Reshaping a nanobody against a GTP cyclohydrolase

The starting design is a nanobody of 118 residues, modelled against a GTP cyclohydrolase from Streptococcaceae, or possibly one domain of it.

Target: MAFEQTNGRYASFGVVTSLPGEVIDSFWYVIDHYLKGVIPLKSVIRFSIKNRRGKITLVFSQEGYKNVLAVDLSSRFDPFYPSTILVMDKQGKETITLPDEVTLL

Starting nanobody: EVQLVESGGGLVQPGGSLRLSCAASGYTFGINTMGWYRQAPGKGREFVAAINRGGNTLYADSVKGRFTISRDNSKNTVYLQMNSLRAEDTAVYYCAAQTEYYPYKAYWGQGTQVTVSS

Numbering runs sequentially along each chain, not by an antibody scheme. The nanobody's Thr33, Tyr37, Phe47, Ala50, Ala96 and Gln98 gather around Phe13 on a target helix, while Tyr37, Ala106 and Trp108 cover the target's Thr17. CDR2 meets a helix near the target's C-terminus, and CDR3 reaches the strand carrying Tyr10 and Ala11. The structures and changes in binding described here all come from computation, not measurement. Each design is made from the current lead and compared with it.

Problem: What does K105R do in CDR3?

Solution: The predicted effect is positive, and this design becomes the current lead. Arginine keeps lysine's charge and, like it, only grazes the target's Val16, so the contacts do not explain the gain.

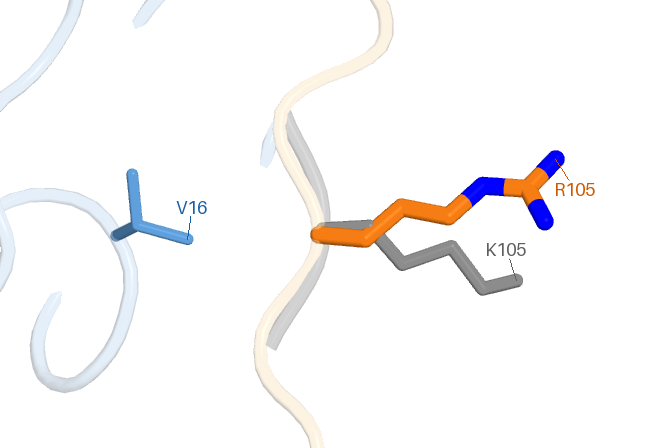
K105R beside the target's Val16, with the old side chain gray, the new one orange and target residues blue. In every panel, a dashed line is a polar contact in that particular model; some don't hold up in repeat predictions, and the text doesn't count them.

Problem: How does the nanobody fare with T33Y in CDR1 and Y104Q in CDR3?

Solution: The predicted effect is strongly negative, and no reliable pose emerges. In the current lead, Thr33 rests against the target's Phe13, while Tyr104 lies on the target's Tyr10, Ala11, Val16 and Ile24 and hydrogen-bonds to Trp28. Tyrosine may crowd position 33, and glutamine may cover the largely nonpolar patch poorly, but the two cannot be separated.

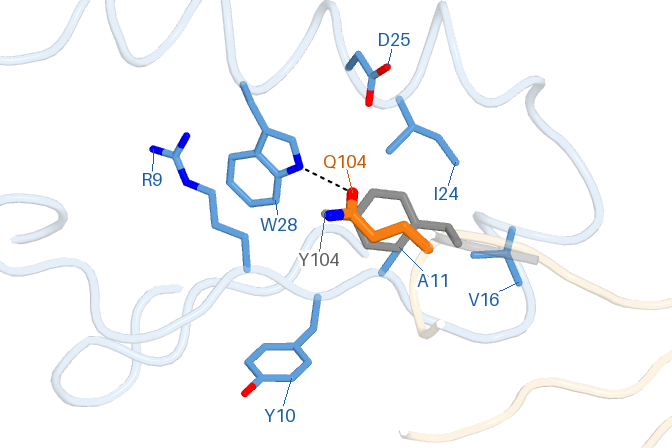
Y104Q among target residues including Tyr10, Ile24 and Trp28.

Problem: What follows from R105W, an aromatic ring in place of a charge?

Solution: This mutation has a negative predicted effect. Tryptophan merely brushes the target's Val16, as arginine does, so its larger nonpolar surface finds no new partner. The contacts leave the decline unexplained, and Arg105 stays.

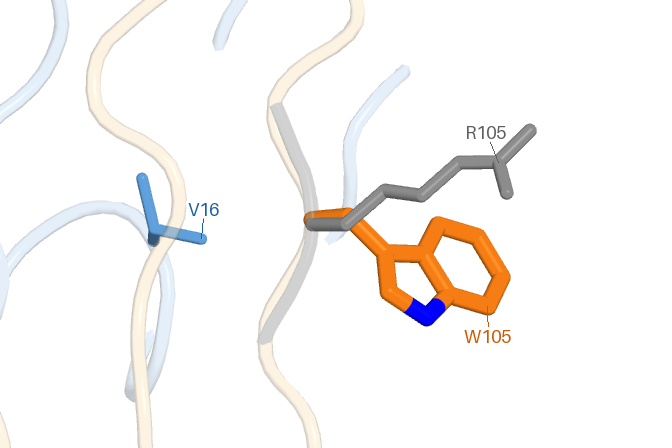
R105W next to the target's Val16.

Problem: What if T33S is combined with Y104K?

Solution: The predicted effect is strongly negative, with the complex too uncertain to read. Serine lacks the methyl group of Thr33, which lies against the target's Phe13. Lysine replaces the ring of Tyr104 with a flexible, charged chain beside the target's Val16 and Ile24. Either change could cost nonpolar packing.

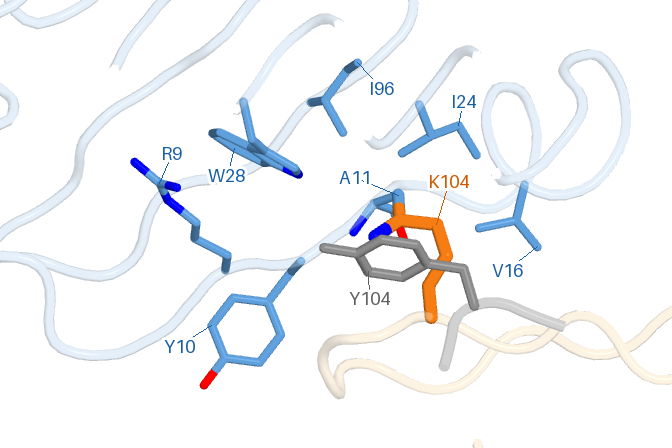
Y104K with the target's Tyr10, Val16, Ile24 and Trp28.

Problem: What happens when L58I swaps one isomer for another in CDR2?

Solution: The predicted effect is negative, and by a wide margin. Leu58 lies across the target's Asp100, Glu101 and Leu104, whereas isoleucine keeps only Leu104. Branching closer to the backbone probably spoils the fit along this helix, although the side chain is just as hydrophobic.

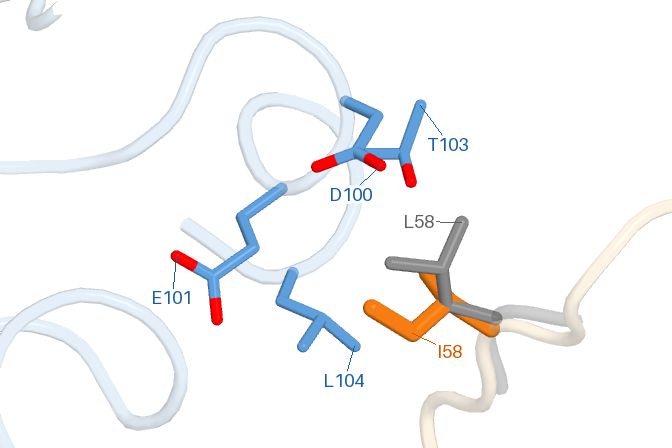
L58I facing the target's Asp100, Glu101 and Leu104.

Problem: What comes of shifting the arginine along CDR3 with Y104R and R105A?

Solution: Together they have a negative predicted effect. Arg104 keeps the target's Ile24 and forms a salt bridge with Asp25, but gives up tyrosine's contacts with Tyr10, Ala11, Val16 and Trp28. Ala105 still only skims Val16.

Elsewhere, the nanobody's Gln98 gains a hydrogen bond to the backbone of Phe13, while its Phe47, Gln98 and Glu100 come away from the target's Phe13, Ser12 and Tyr10, respectively. The salt bridge seems insufficient to offset the losses, which may include the removal of Arg105.

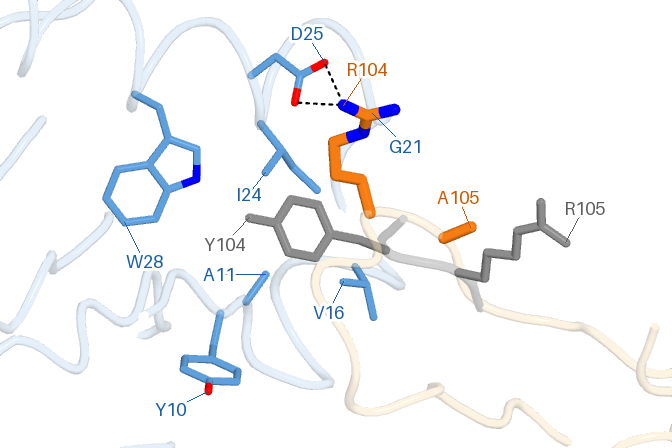
Y104R and R105A near the target's Val16, Ile24, Asp25 and Trp28.

Problem: How do L58F in CDR2 and A97W in CDR3 affect the design?

Solution: The predicted effect is sharply negative, and the nanobody cannot be placed with confidence. Phenylalanine is wider and stiffer than the leucine it replaces against the target's C-terminal helix. Ala97 hardly reaches the target's Phe13, and tryptophan there might distort the base of CDR3. Either could be responsible.

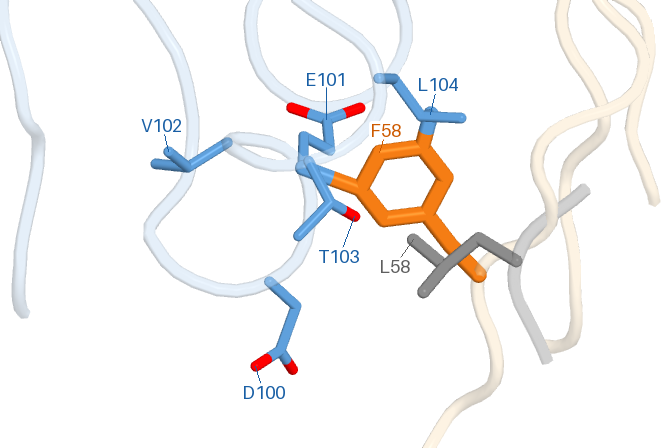
L58F alongside the target's Asp100, Glu101 and Leu104.

Problem: What is the result of Y101K with Y104W, both in CDR3?

Solution: For this pair the predicted effect is negative. The nanobody's Tyr101 leans on the target's Tyr10, but lysine finds no lasting contact. Trp104 touches the target's Arg9, Ala11, Ile24 and Trp28, without tyrosine's hydrogen bond or its contacts with Tyr10 and Val16. Phe47, Leu58 and Gln98 of the nanobody also lose some packing. The loosening around Tyr10 is a plausible cause, and both mutations share in it.

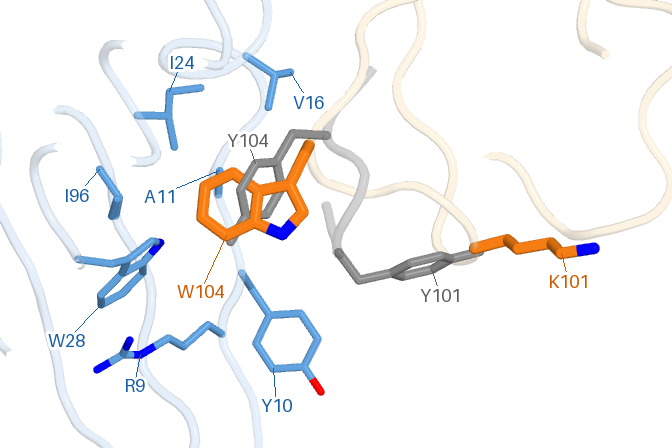
Y104W and Y101K with the target's Arg9, Tyr10, Ile24 and Trp28.

Problem: What do A50E and N56K do in CDR2?

Solution: The predicted effect is strongly positive, and both mutations pass into the current lead. Where Ala50 touches only the target's Phe13, the longer Glu50 also reaches the target's Glu101 and Leu104. Asn56 is barely within reach of the target's Thr103 and Leu104, while Lys56 settles against Leu104.

Charged side chains can pack through their hydrocarbon stems, and that may be the benefit here. It comes despite Glu50 sitting near the like charge of the target's Glu101. Neither mutation is tested alone.

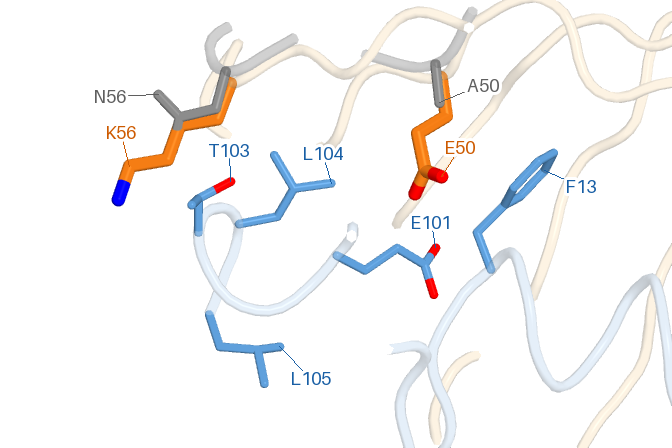
A50E and N56K by the target's Phe13, Glu101 and Leu104.

Problem: How does the design respond to T33L in CDR1 with A96Y in CDR3?

Solution: A large negative effect is predicted, and no trustworthy pose is found. Thr33 and Ala96 are both small residues lying directly against the target's Phe13. Enlarging them together probably leaves too little room for its ring.

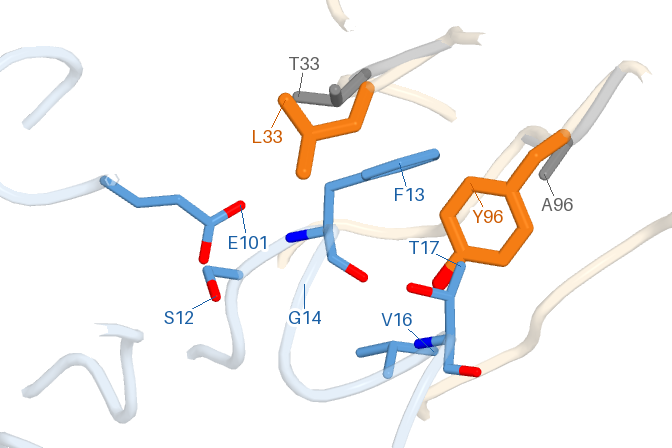
A96Y and T33L near the target's Phe13 and Thr17, with the variant laid onto the earlier design's pose.

Problem: And what about T33V by itself?

Solution: The predicted effect is negative. Valine has nearly the shape of threonine, with a methyl in place of the hydroxyl, and still meets the target's Phe13. The nanobody's Phe47, Gln98 and Glu100 lose contact with Phe13, Ser12 and Tyr10. The hydroxyl may help shape CDR1, but the contacts do not establish why threonine is preferred.

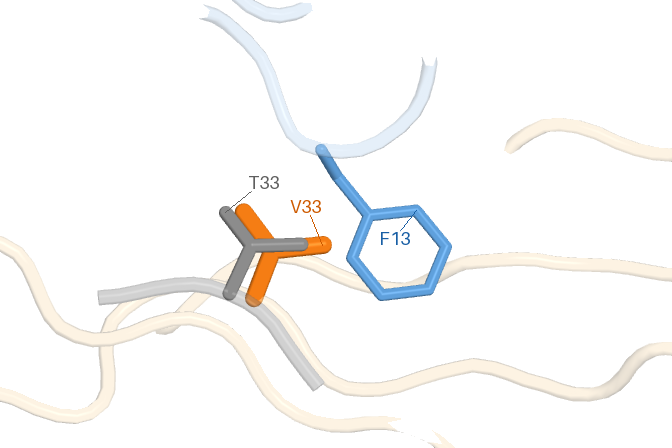
T33V against the target's Phe13.

Problem: What changes with N32D in CDR1 and P103S in CDR3?

Solution: The predicted effect is about neutral, and the current lead is kept. Neither position holds a steady contact with the target, before or after. The nanobody's Gln98 gains its hydrogen bond to the Phe13 backbone, and the same packing by Phe47, Gln98 and Glu100 disappears as with T33V. Those losses alone are therefore a poor guide to the outcome.

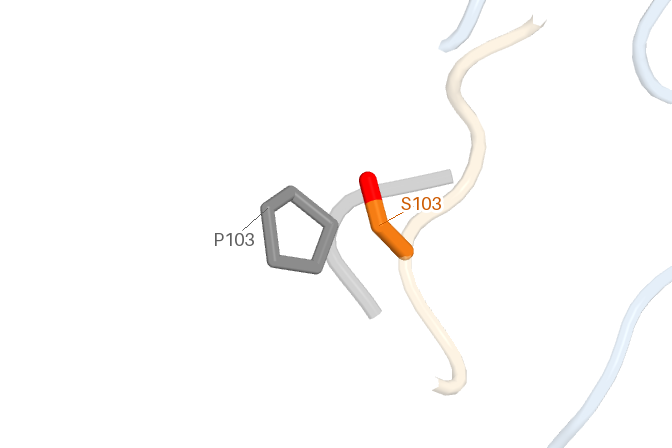
P103S, with no target residue near enough to be drawn.

Problem: What happens with A97P and E100P in CDR3?

Solution: The predicted effect is strongly negative, leaving no dependable model of the complex. Ala97 only grazes the target's Phe13, but the nanobody's Glu100 sits on Tyr10 and makes a backbone hydrogen bond with Ala11. Proline has no backbone NH and restricts the chain, so either mutation could bend the loop away from the target's strand.

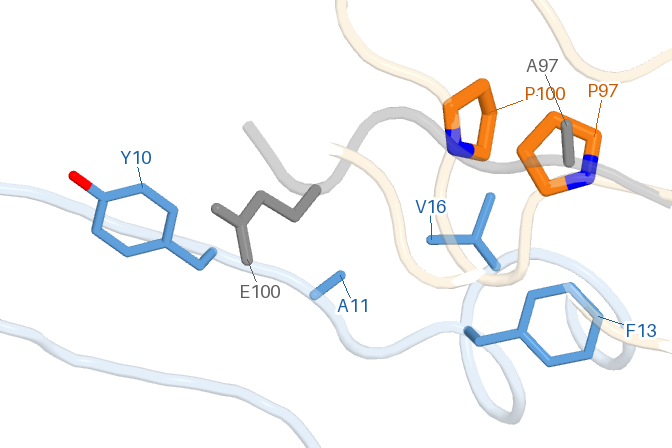
E100P and A97P near the target's Tyr10, Ala11 and Phe13, with the variant laid onto the earlier design's pose.

Problem: What does Y101E do when paired with P103S?

Solution: Here the predicted effect is positive, and the pair joins the current lead. The nanobody's new Glu101 keeps tyrosine's contact with the target's Tyr10, and adds a backbone hydrogen bond to Ala11 and a salt bridge to Lys93. Ser103 lightly touches Val16. The nanobody's Tyr102 now lies on Tyr10 as Glu100 leaves it, and Phe47 and Gln98 shift as they do with N32D and P103S.

Since P103S makes little difference in that earlier pairing, glutamate is the likelier source of the gain, although serine may let the loop adjust.

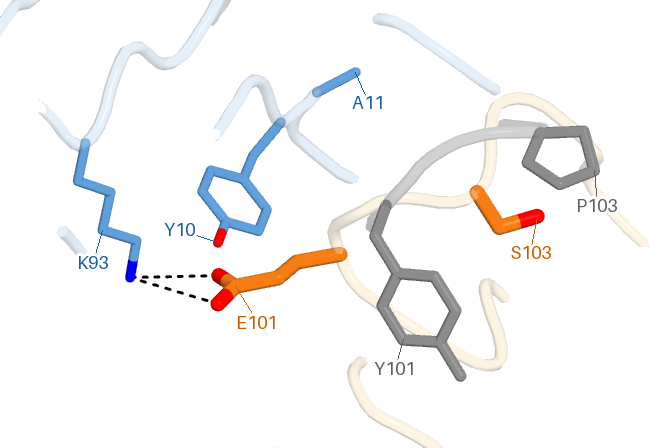
Y101E and P103S with the target's Tyr10, Ala11 and Lys93, the old nanobody laid onto the new pose.

Problem: How do N52I and K56H play out in CDR2?

Solution: Their predicted effect is strongly negative. Ile52 packs against the target's Leu104, which Asn52 only brushes in the current lead, but His56 largely loses the contact that lysine makes there. Across the interface, the nanobody's Glu101 lets go of Tyr10, Ala11 and Lys93. This suggests that a local change disturbs the wider fit.

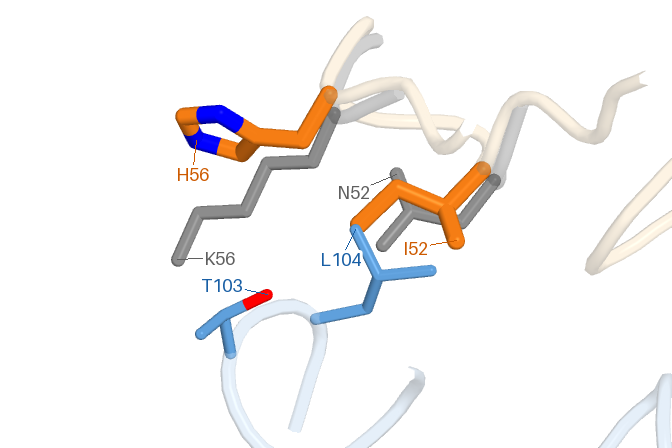
K56H and N52I beside the target's Thr103 and Leu104.

Problem: What is the outcome of E50D in CDR2 with E101G in CDR3?

Solution: The predicted effect is again strongly negative. The shorter Asp50 keeps the target's Phe13 and stays near the like charge of the target's Glu101, but no longer packs against that residue or Leu104. The nanobody's Leu58 also loses the target's Glu101. Gly101 scarcely touches Tyr10, and both the Ala11 hydrogen bond and the Lys93 salt bridge are gone. Both mutations probably contribute.

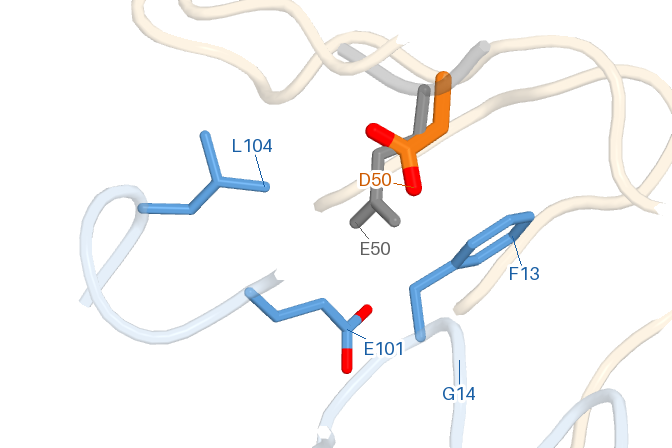
E50D near the target's Phe13, Glu101 and Leu104.

The best design overall carries A50E, N56K, Y101E, P103S and K105R. Its predicted binding is far better than that of the starting design, and its interface is modelled with confidence.

Final nanobody: EVQLVESGGGLVQPGGSLRLSCAASGYTFGINTMGWYRQAPGKGREFVAEINRGGKTLYADSVKGRFTISRDNSKNTVYLQMNSLRAEDTAVYYCAAQTEEYSYRAYWGQGTQVTVSS

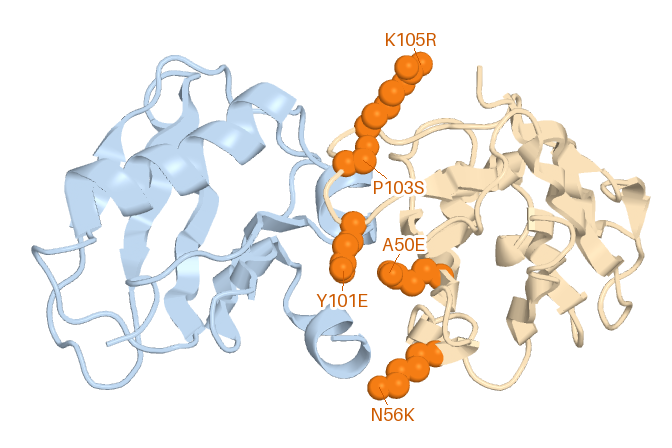
The whole final complex, with the target pale blue, the nanobody pale orange and the side chains that differ from the start as orange spheres.

For this target, the predictions favor a close fit around Phe13, supplied by the nanobody's small Thr33 and Ala96 together with Tyr37, Glu50 and Gln98. Tyr37, Ala106 and Trp108 cover the target's Thr17 throughout the change from first design to best, though none is varied. Along the target's C-terminal helix, the predictions favor leucine at nanobody position 58 and the long side chains of Glu50 and Lys56, taken as a pair.

In CDR3, they favor an acidic residue at 101 that reaches the target's Lys93 while its backbone pairs with Ala11, with Tyr102 on Tyr10. Tyrosine at 104 suits the target's Ile24 and Trp28, and every design replacing it fares worse, though each also carries another mutation. Arginine is preferred at 105 for reasons the contacts do not show. The predictions count against added bulk around Phe13, the paired prolines at 97 and 100, shortening positions 50 and 101 together, and even the mild-looking swaps T33V and L58I.